# Editing a nanobody against Aspergillus Sin3b

The target is protein Sin3b from Aspergillus, possibly a single domain of it.

Target sequence: MSSSEPGRSSQKGSGNDGSMGIMDAASFVNKVKDRFAERPELFNEFLLILQAYQRESRPLRKVYEQVEDLFGGEPDLMKDFKKFLPETTAYGR

Starting nanobody, numbered sequentially rather than by an antibody scheme: EVQLVESGGGLVRAGGSLRLSCAASLRDFNAVLRVMGWFRQDPGKEREFVAAIIWRSGKTSYPDSVKGRFTISKDNARNAVYLQMNNLKPEDTAVYYCAVLLLPRDTGELYLYWGQGTQVTVSS

This is the structural model for those sequences.
Amino acid sequence: MSSSEPGRSSQKGSGNDGSMGIMDAASFVNKVKDRFAERPELFNEFLLILQAYQRESRPLRKVYEQVEDLFGGEPDLMKDFKKFLPETTAYGR
Amino acid sequence: EVQLVESGGGLVRAGGSLRLSCAASLRDFNAVLRVMGWFRQDPGKEREFVAAIIWRSGKTSYPDSVKGRFTISKDNARNAVYLQMNNLKPEDTAVYYCAVLLLPRDTGELYLYWGQGTQVTVSS
């Protein structure tokens, strides 16, 4: 399990509506890492997709397609990833 | 290392408003995921989640206890987040902590950083 520093106990708020709160985001990343534990190159590919999006100002639609290809056999991961996306857009600006 | 500095707390009457600010002092980090937000805590109790914003998408999240009354926003240029608290109630009295969750590309490990807290007191 990944360690969170600086050593604080995590606190889960009640009443979350299924959006990505801080602890939900942490759980998602850990789930991706664990799911790809025997294929760590796939977790590294996920990180590279996120990095390229941040650095290249790539449209969200392109990032979505790359993640969808990566998560093709993992529909629960894809469902969780969609929670990062804006609620009302069609993945484009 | 990330340092978080909260400000904007104080004393306000029930029904009033406050705006909290949290500025992040970021050194060299190359995070591919950044989620910033707010928690609150009474002494001797566990911290309660209040609000979060996913930095890249701008998507926000709130518990039912504050939804519709509190709004988190960000300022990319100042590397800061804000919490607008409206229609405050005595039960909103707490120390409010800024937090940031980071996933640096280099380590691939999650880090959670906390600010020192700012007091909000709502008098009835």

All structures and binding effects here are computed rather than measured, and experiments might tell a different story.

## CDR3 and CDR1 along the target's helices

Q: What happens with R to V at position 105, in the binder's CDR3?

A: Predicted affinity increases, and this design becomes the current lead. The arginine hydrogen-bonds to target N44 and lies across L47, L48 and Q51, whereas valine touches only Q51. Lost contacts do not explain a gain, but a compact nonpolar residue may cost less to hold against this helix than a long, charged one.

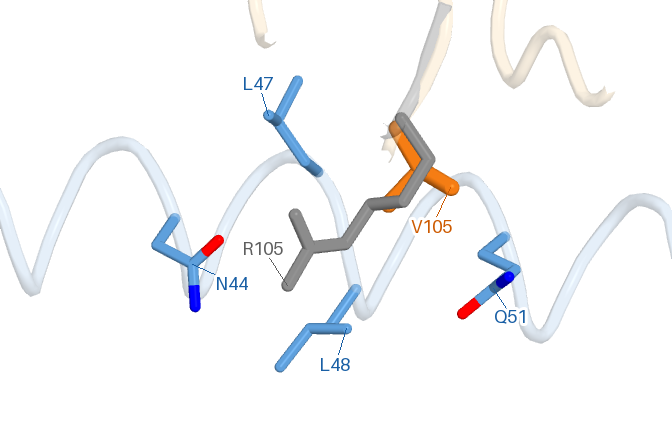
R to V at position 105, with the old side chain gray, the new one orange, and target N44, L47, L48 and Q51 blue. The close-ups each come from a single predicted structure, whose polar contacts are dashed; the discussion ignores those that don't recur across predictions.

Q: How does V to Y at position 32, in CDR1, fare?

A: It gives a far poorer predicted binder, so V32 stays. Valine rests against target L50 and Q51, while tyrosine meets L47 and Q51. Binder R56 gains a hydrogen bond to the backbone of target Q54, but binder S57, L103 and V105 lose touch with target P86, V29 and Q51, respectively. The large ring probably disturbs how the other loops sit.

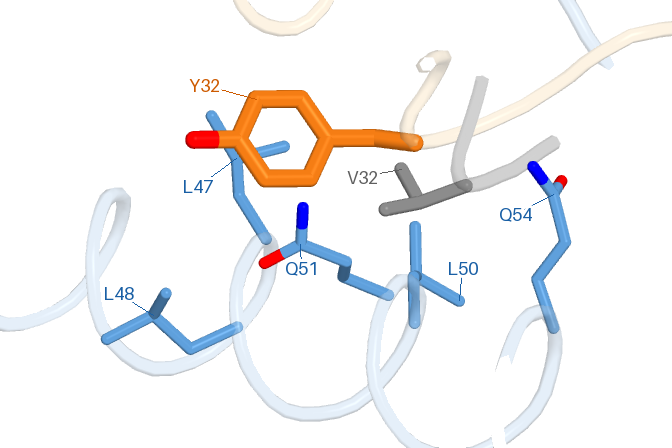
V to Y at position 32, beside target L47, L50, Q51 and Q54.

Q: What about A to I at position 99, at the base of CDR3?

A: The edit is expected to hurt and is left behind. Alanine only grazes target I22. Isoleucine presses against it, and binder A52 now does too, while binder S57 loses target P86. The added hydrophobic contact looks useful, and the contacts alone leave the decline unexplained.

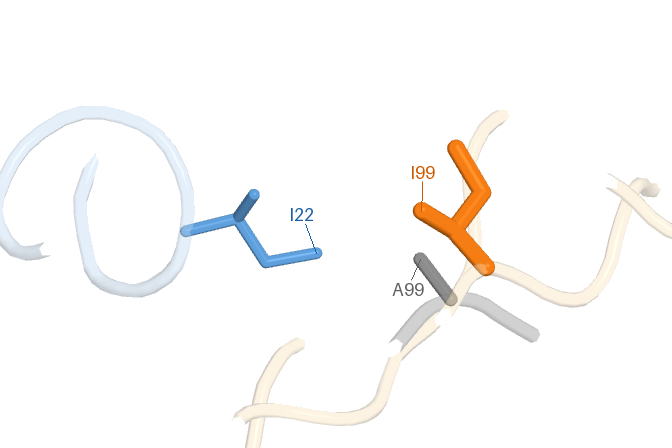
A to I at position 99, next to target I22.

Q: What follows from L to I at position 103, in CDR3?

A: Predicted affinity decreases sharply, and the current lead keeps L103. Leucine bridges target V29 and L47, but with isoleucine the binder cannot be placed reliably. The two are equal in size and both hydrophobic, which suggests that shape matters: isoleucine branches closer to the backbone.

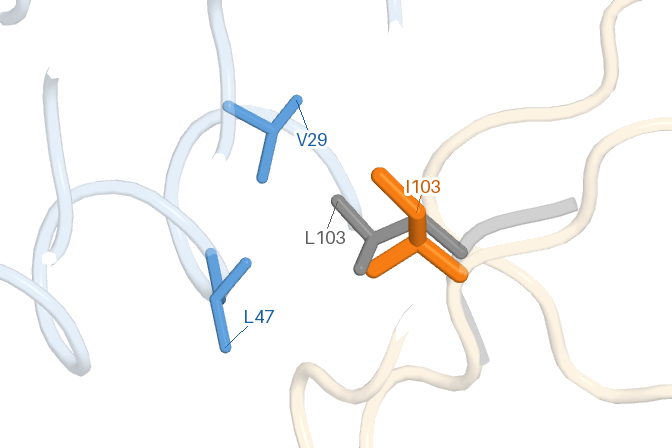
L to I at position 103, with target V29 and L47.

Q: Where does V to N at position 105 take the design?

A: It becomes a much poorer predicted binder and is set aside. Valine leans on target Q51, while the asparagine design has no dependable pose to inspect. A polar amide may be harder to shield from water here than valine's methyl groups.

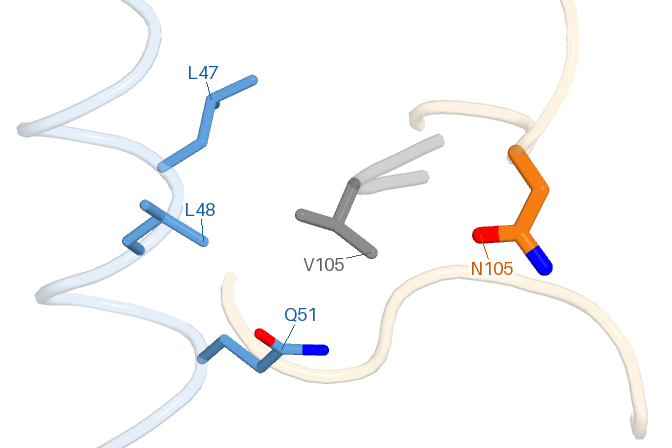
V to N at position 105, overlaid on the earlier pose with target L47, L48 and Q51.

Q: What does L to A at position 110, further along CDR3, do?

A: This is expected to hurt badly, so L110 remains. Leucine covers target A26 and V29, a nonpolar patch on one helix face. With alanine, no convincing complex emerges, plausibly because a lone methyl group cannot reach across that patch.

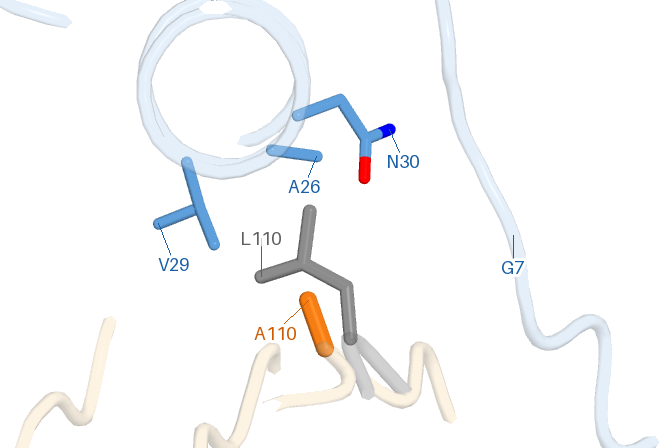
L to A at position 110, near target A26, V29 and N30.

Q: And V to D at position 105?

A: Predicted affinity decreases, and valine is retained. Its side-chain contact with target Q51 gives way to a hydrogen bond from the aspartate's backbone, and the binder shifts. Binder V32 trades target Q51 for Y53 and F81, binder L33 picks up target L50, and binder R56 lets go of target Y53. Valine thus beats R, N and D, consistent with a preference for a nonpolar residue, though it is unclear why aspartate costs less than asparagine.

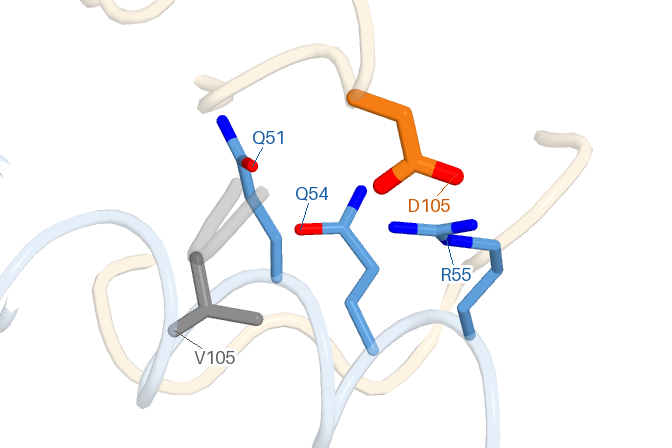
V to D at position 105, with the old binder overlaid on the new pose near target Q51, Q54 and R55.

## The flanks of CDR3

Q: How does the design respond to L to I at position 101?

A: It is a far poorer predicted binder, and the edit is dropped. Leucine nestles against target I22, A25 and A26, while the isoleucine design has no trustworthy placement. As at binder position 103, being hydrophobic is apparently not enough.

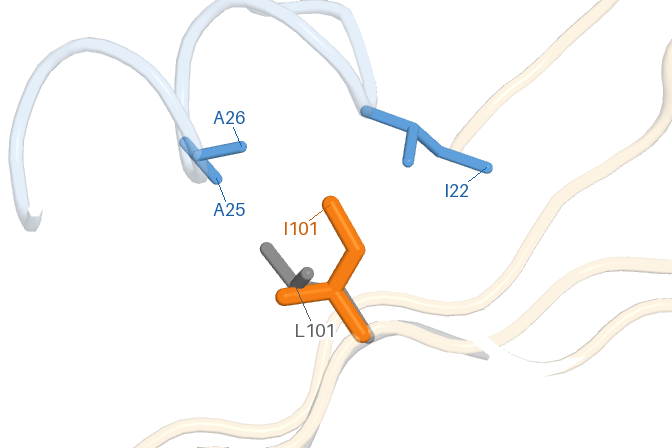
L to I at position 101, facing target I22, A25 and A26.

Q: What of L to F at position 101?

A: Predicted affinity decreases steeply, so L101 stays. The binder's position becomes uncertain, leaving no ring contacts to compare with leucine's. Since both a differently branched side chain and a larger one lose, the surface at target I22, A25 and A26 seems to call for leucine's particular shape.

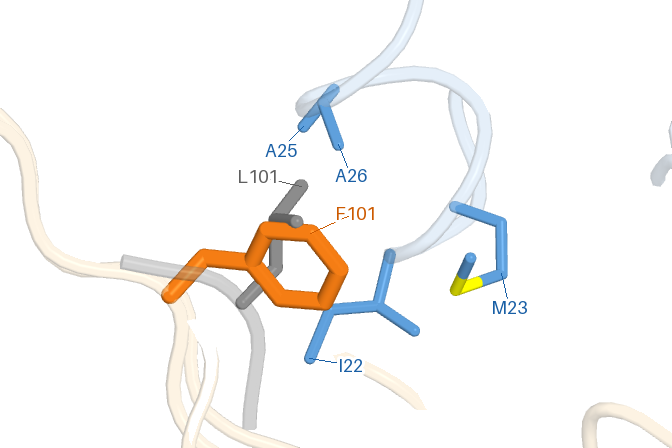
L to F at position 101, with target I22, M23, A25 and A26.

Q: What is the effect of L to M at position 110?

A: It is expected to hurt and is not carried forward. Methionine touches target A26 and V29 just as leucine does, so the contacts give no reason. Its more flexible chain may fill the site less snugly or cost more to immobilize.

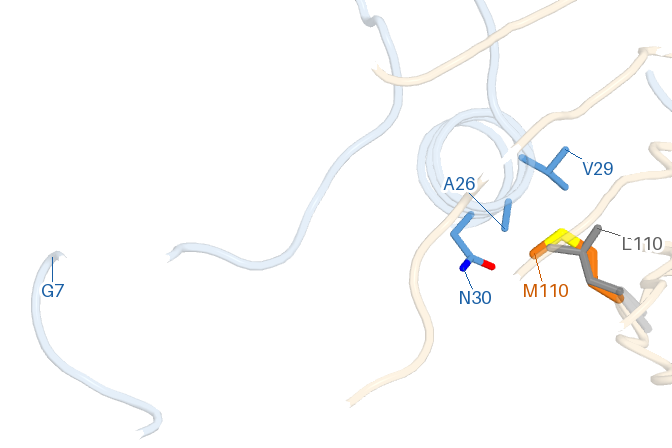
L to M at position 110, beside target A26, V29 and N30.

Q: How about G to V at position 108?

A: The result is a much poorer predicted binder, and glycine is kept. G108 uses its backbone to hydrogen-bond with target K33, and with valine no reliable pose is found. Glycine may permit a bend in the loop, or a close approach to the target, that a branched side chain prevents.

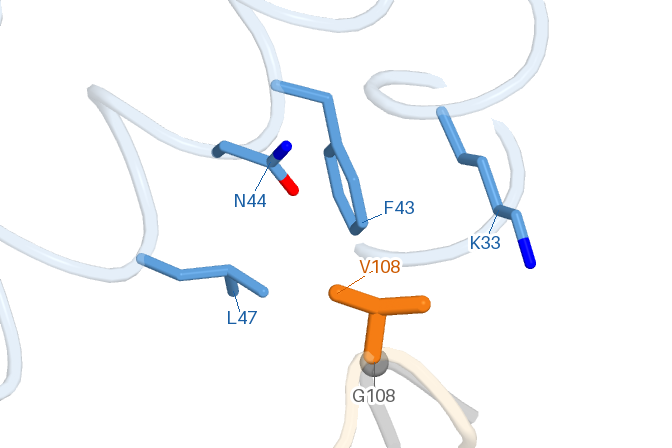
G to V at position 108, near target K33, F43, N44 and L47.

Q: What comes of L to K at position 110?

A: Predicted affinity decreases greatly, and the current lead stands. The lysine design cannot be positioned with any certainty. Target A26 and V29, which leucine covers, offer nothing to balance a charge, so lysine is probably costly to bury there.

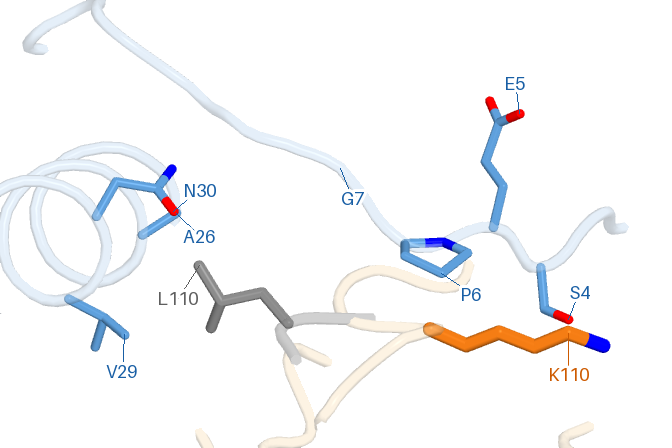
L to K at position 110, overlaid on the earlier pose with target P6, A26, V29 and N30.

Q: And L to Y at position 110?

A: This is expected to hurt severely, and leucine stays. Again no credible complex replaces the one in which leucine meets target A26 and V29. Taken together, the variants suggest that the site needs a medium-sized nonpolar residue: methionine loses least, while tiny alanine, charged lysine and bulky tyrosine lose heavily.

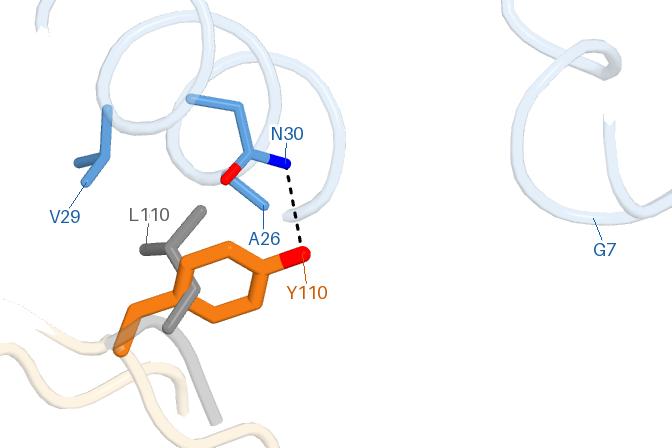
L to Y at position 110, with target G7, A26, V29 and N30.

Q: What happens next door, with Y to T at position 111?

A: Predicted affinity is essentially unchanged, and the current lead keeps Y111. Neither residue makes lasting contact with the target, which probably explains the tolerance. Elsewhere, binder R56 gains a salt bridge with target E56, without evident net benefit.

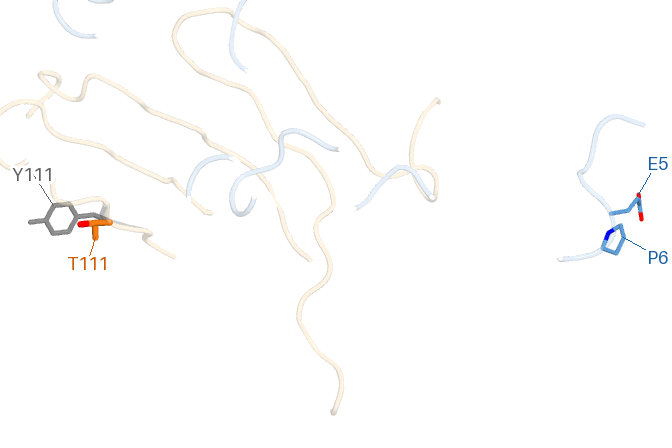
Y to T at position 111, shown with target E5 and P6.

## The end of CDR1

Q: What does G to D at position 37 bring?

A: It makes a better predicted binder, which becomes the current lead, carrying D37 and V105. Glycine hardly reaches target I22. Aspartate fits against target G21 and I22 and hydrogen-bonds to the I22 backbone. Here a target loop turns into a helix, and the exposed backbone NH groups at a helix start generally suit a carboxylate, a likely reason for the gain.

The binder also settles differently. Its V35 reaches target G21 and its L112 reaches I22, while its L33 leaves target F84 and its F39 leaves I22 and M23.

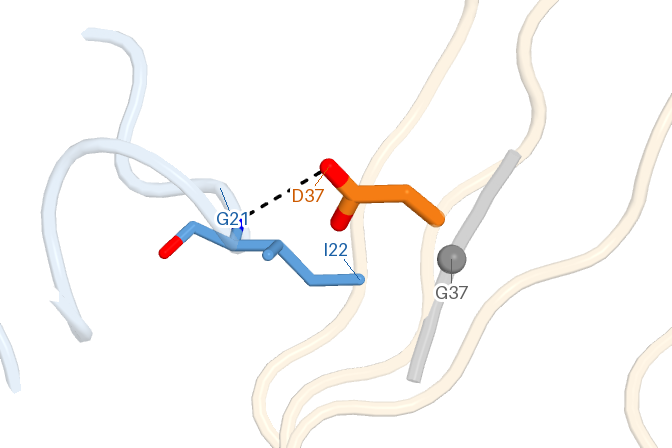
G to D at position 37, beside target G21 and I22.

## The CDR2 loop

Q: How does R to F at position 56 turn out?

A: The edit is expected to help, and F56 joins D37 and V105 in the current lead. Before the edit, arginine touches target Y53, hydrogen-bonds to its backbone and forms a salt bridge with target E56. Phenylalanine gives up that bridge, sits among target Y53, L60, F81, F84 and L85, and bonds to Y53 through its own backbone. Filling this hydrophobic pocket probably outweighs the lost charge pair.

As the pose adjusts, binder V32 gains target L47, and binder S57 gains target L85 and a hydrogen bond to the F84 backbone. Binder D64 also moves away from the like-charged target D17.

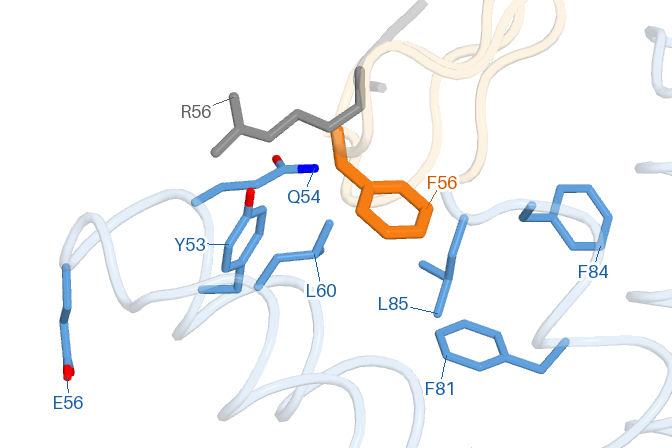
R to F at position 56, with target Y53, E56, L60, F81, F84 and L85.

Q: What about S to E at position 57?

A: Predicted affinity decreases, so serine remains. It touches target L60, L85 and P86 and hydrogen-bonds to the F84 backbone, whereas glutamate keeps only L60 and P86. Nearby, binder W55 takes over from I54 against target F84, binder F56 gains target L50 but loses its bond to Y53, and binder K59 bonds to the target L85 backbone. A small hydroxyl seems to suit this spot better than a longer, charged side chain.

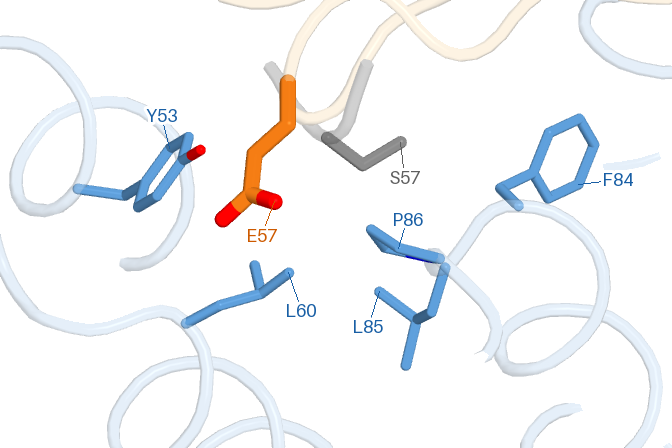
S to E at position 57, near target L60, F84, L85 and P86.

Q: What follows from F to Y at position 56?

A: The design is a poorer predicted binder, and F56 is kept. Tyrosine touches only target Y53 and Q54, giving up phenylalanine's contacts with L60, F81, F84 and L85. The binder shifts, its V32 losing target L47 and its S57 losing L85. The pocket probably has no room or hydrogen-bond partner for the added hydroxyl.

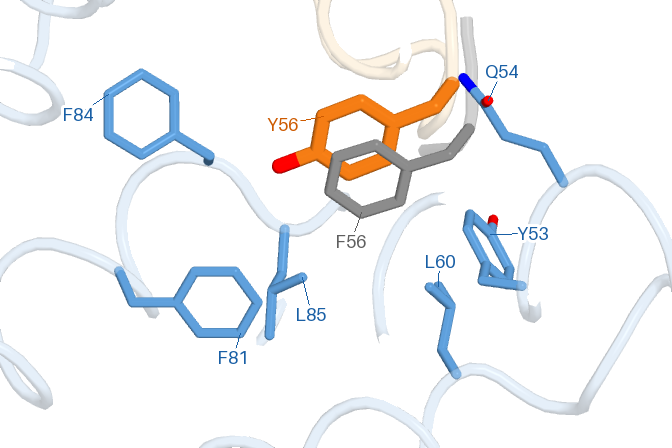
F to Y at position 56, with target Y53, Q54, L60, F81, F84 and L85.

## The interface as a whole

The best design combines R to V at position 105, G to D at position 37 and R to F at position 56. It is a far better predicted binder than the starting nanobody, and its interface is modelled with confidence.

Final sequence: EVQLVESGGGLVRAGGSLRLSCAASLRDFNAVLRVMDWFRQDPGKEREFVAAIIWFSGKTSYPDSVKGRFTISKDNARNAVYLQMNNLKPEDTAVYYCAVLLLPVDTGELYLYWGQGTQVTVSS

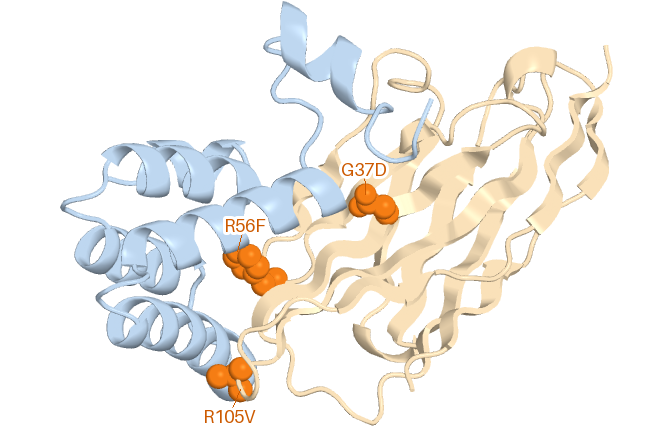
The final complex, with the target pale blue, the binder pale orange and the side chains that differ from the start as orange spheres.

Against this target, the predictions favor closely fitted nonpolar side chains. In CDR3, that means leucine at binder position 101 against target I22, A25 and A26, at 103 against V29 and L47, and at 110 against A26 and V29. Valine is preferred at binder positions 32 and 105, beside target Q51, and phenylalanine at 56, in the pocket lined by target Y53, L60, F81, F84 and L85.

Short polar residues are favored where they meet the target's backbone: binder D37 at I22 and binder S57 at F84. Binder G108 and E109 engage target K33, although the E109 salt bridge is untested.

The predictions argue against reshaping the leucines, even conservatively, against added bulk at binder positions 32, 57, 99 and 108, and against polar or charged groups at 56, 105 and 110.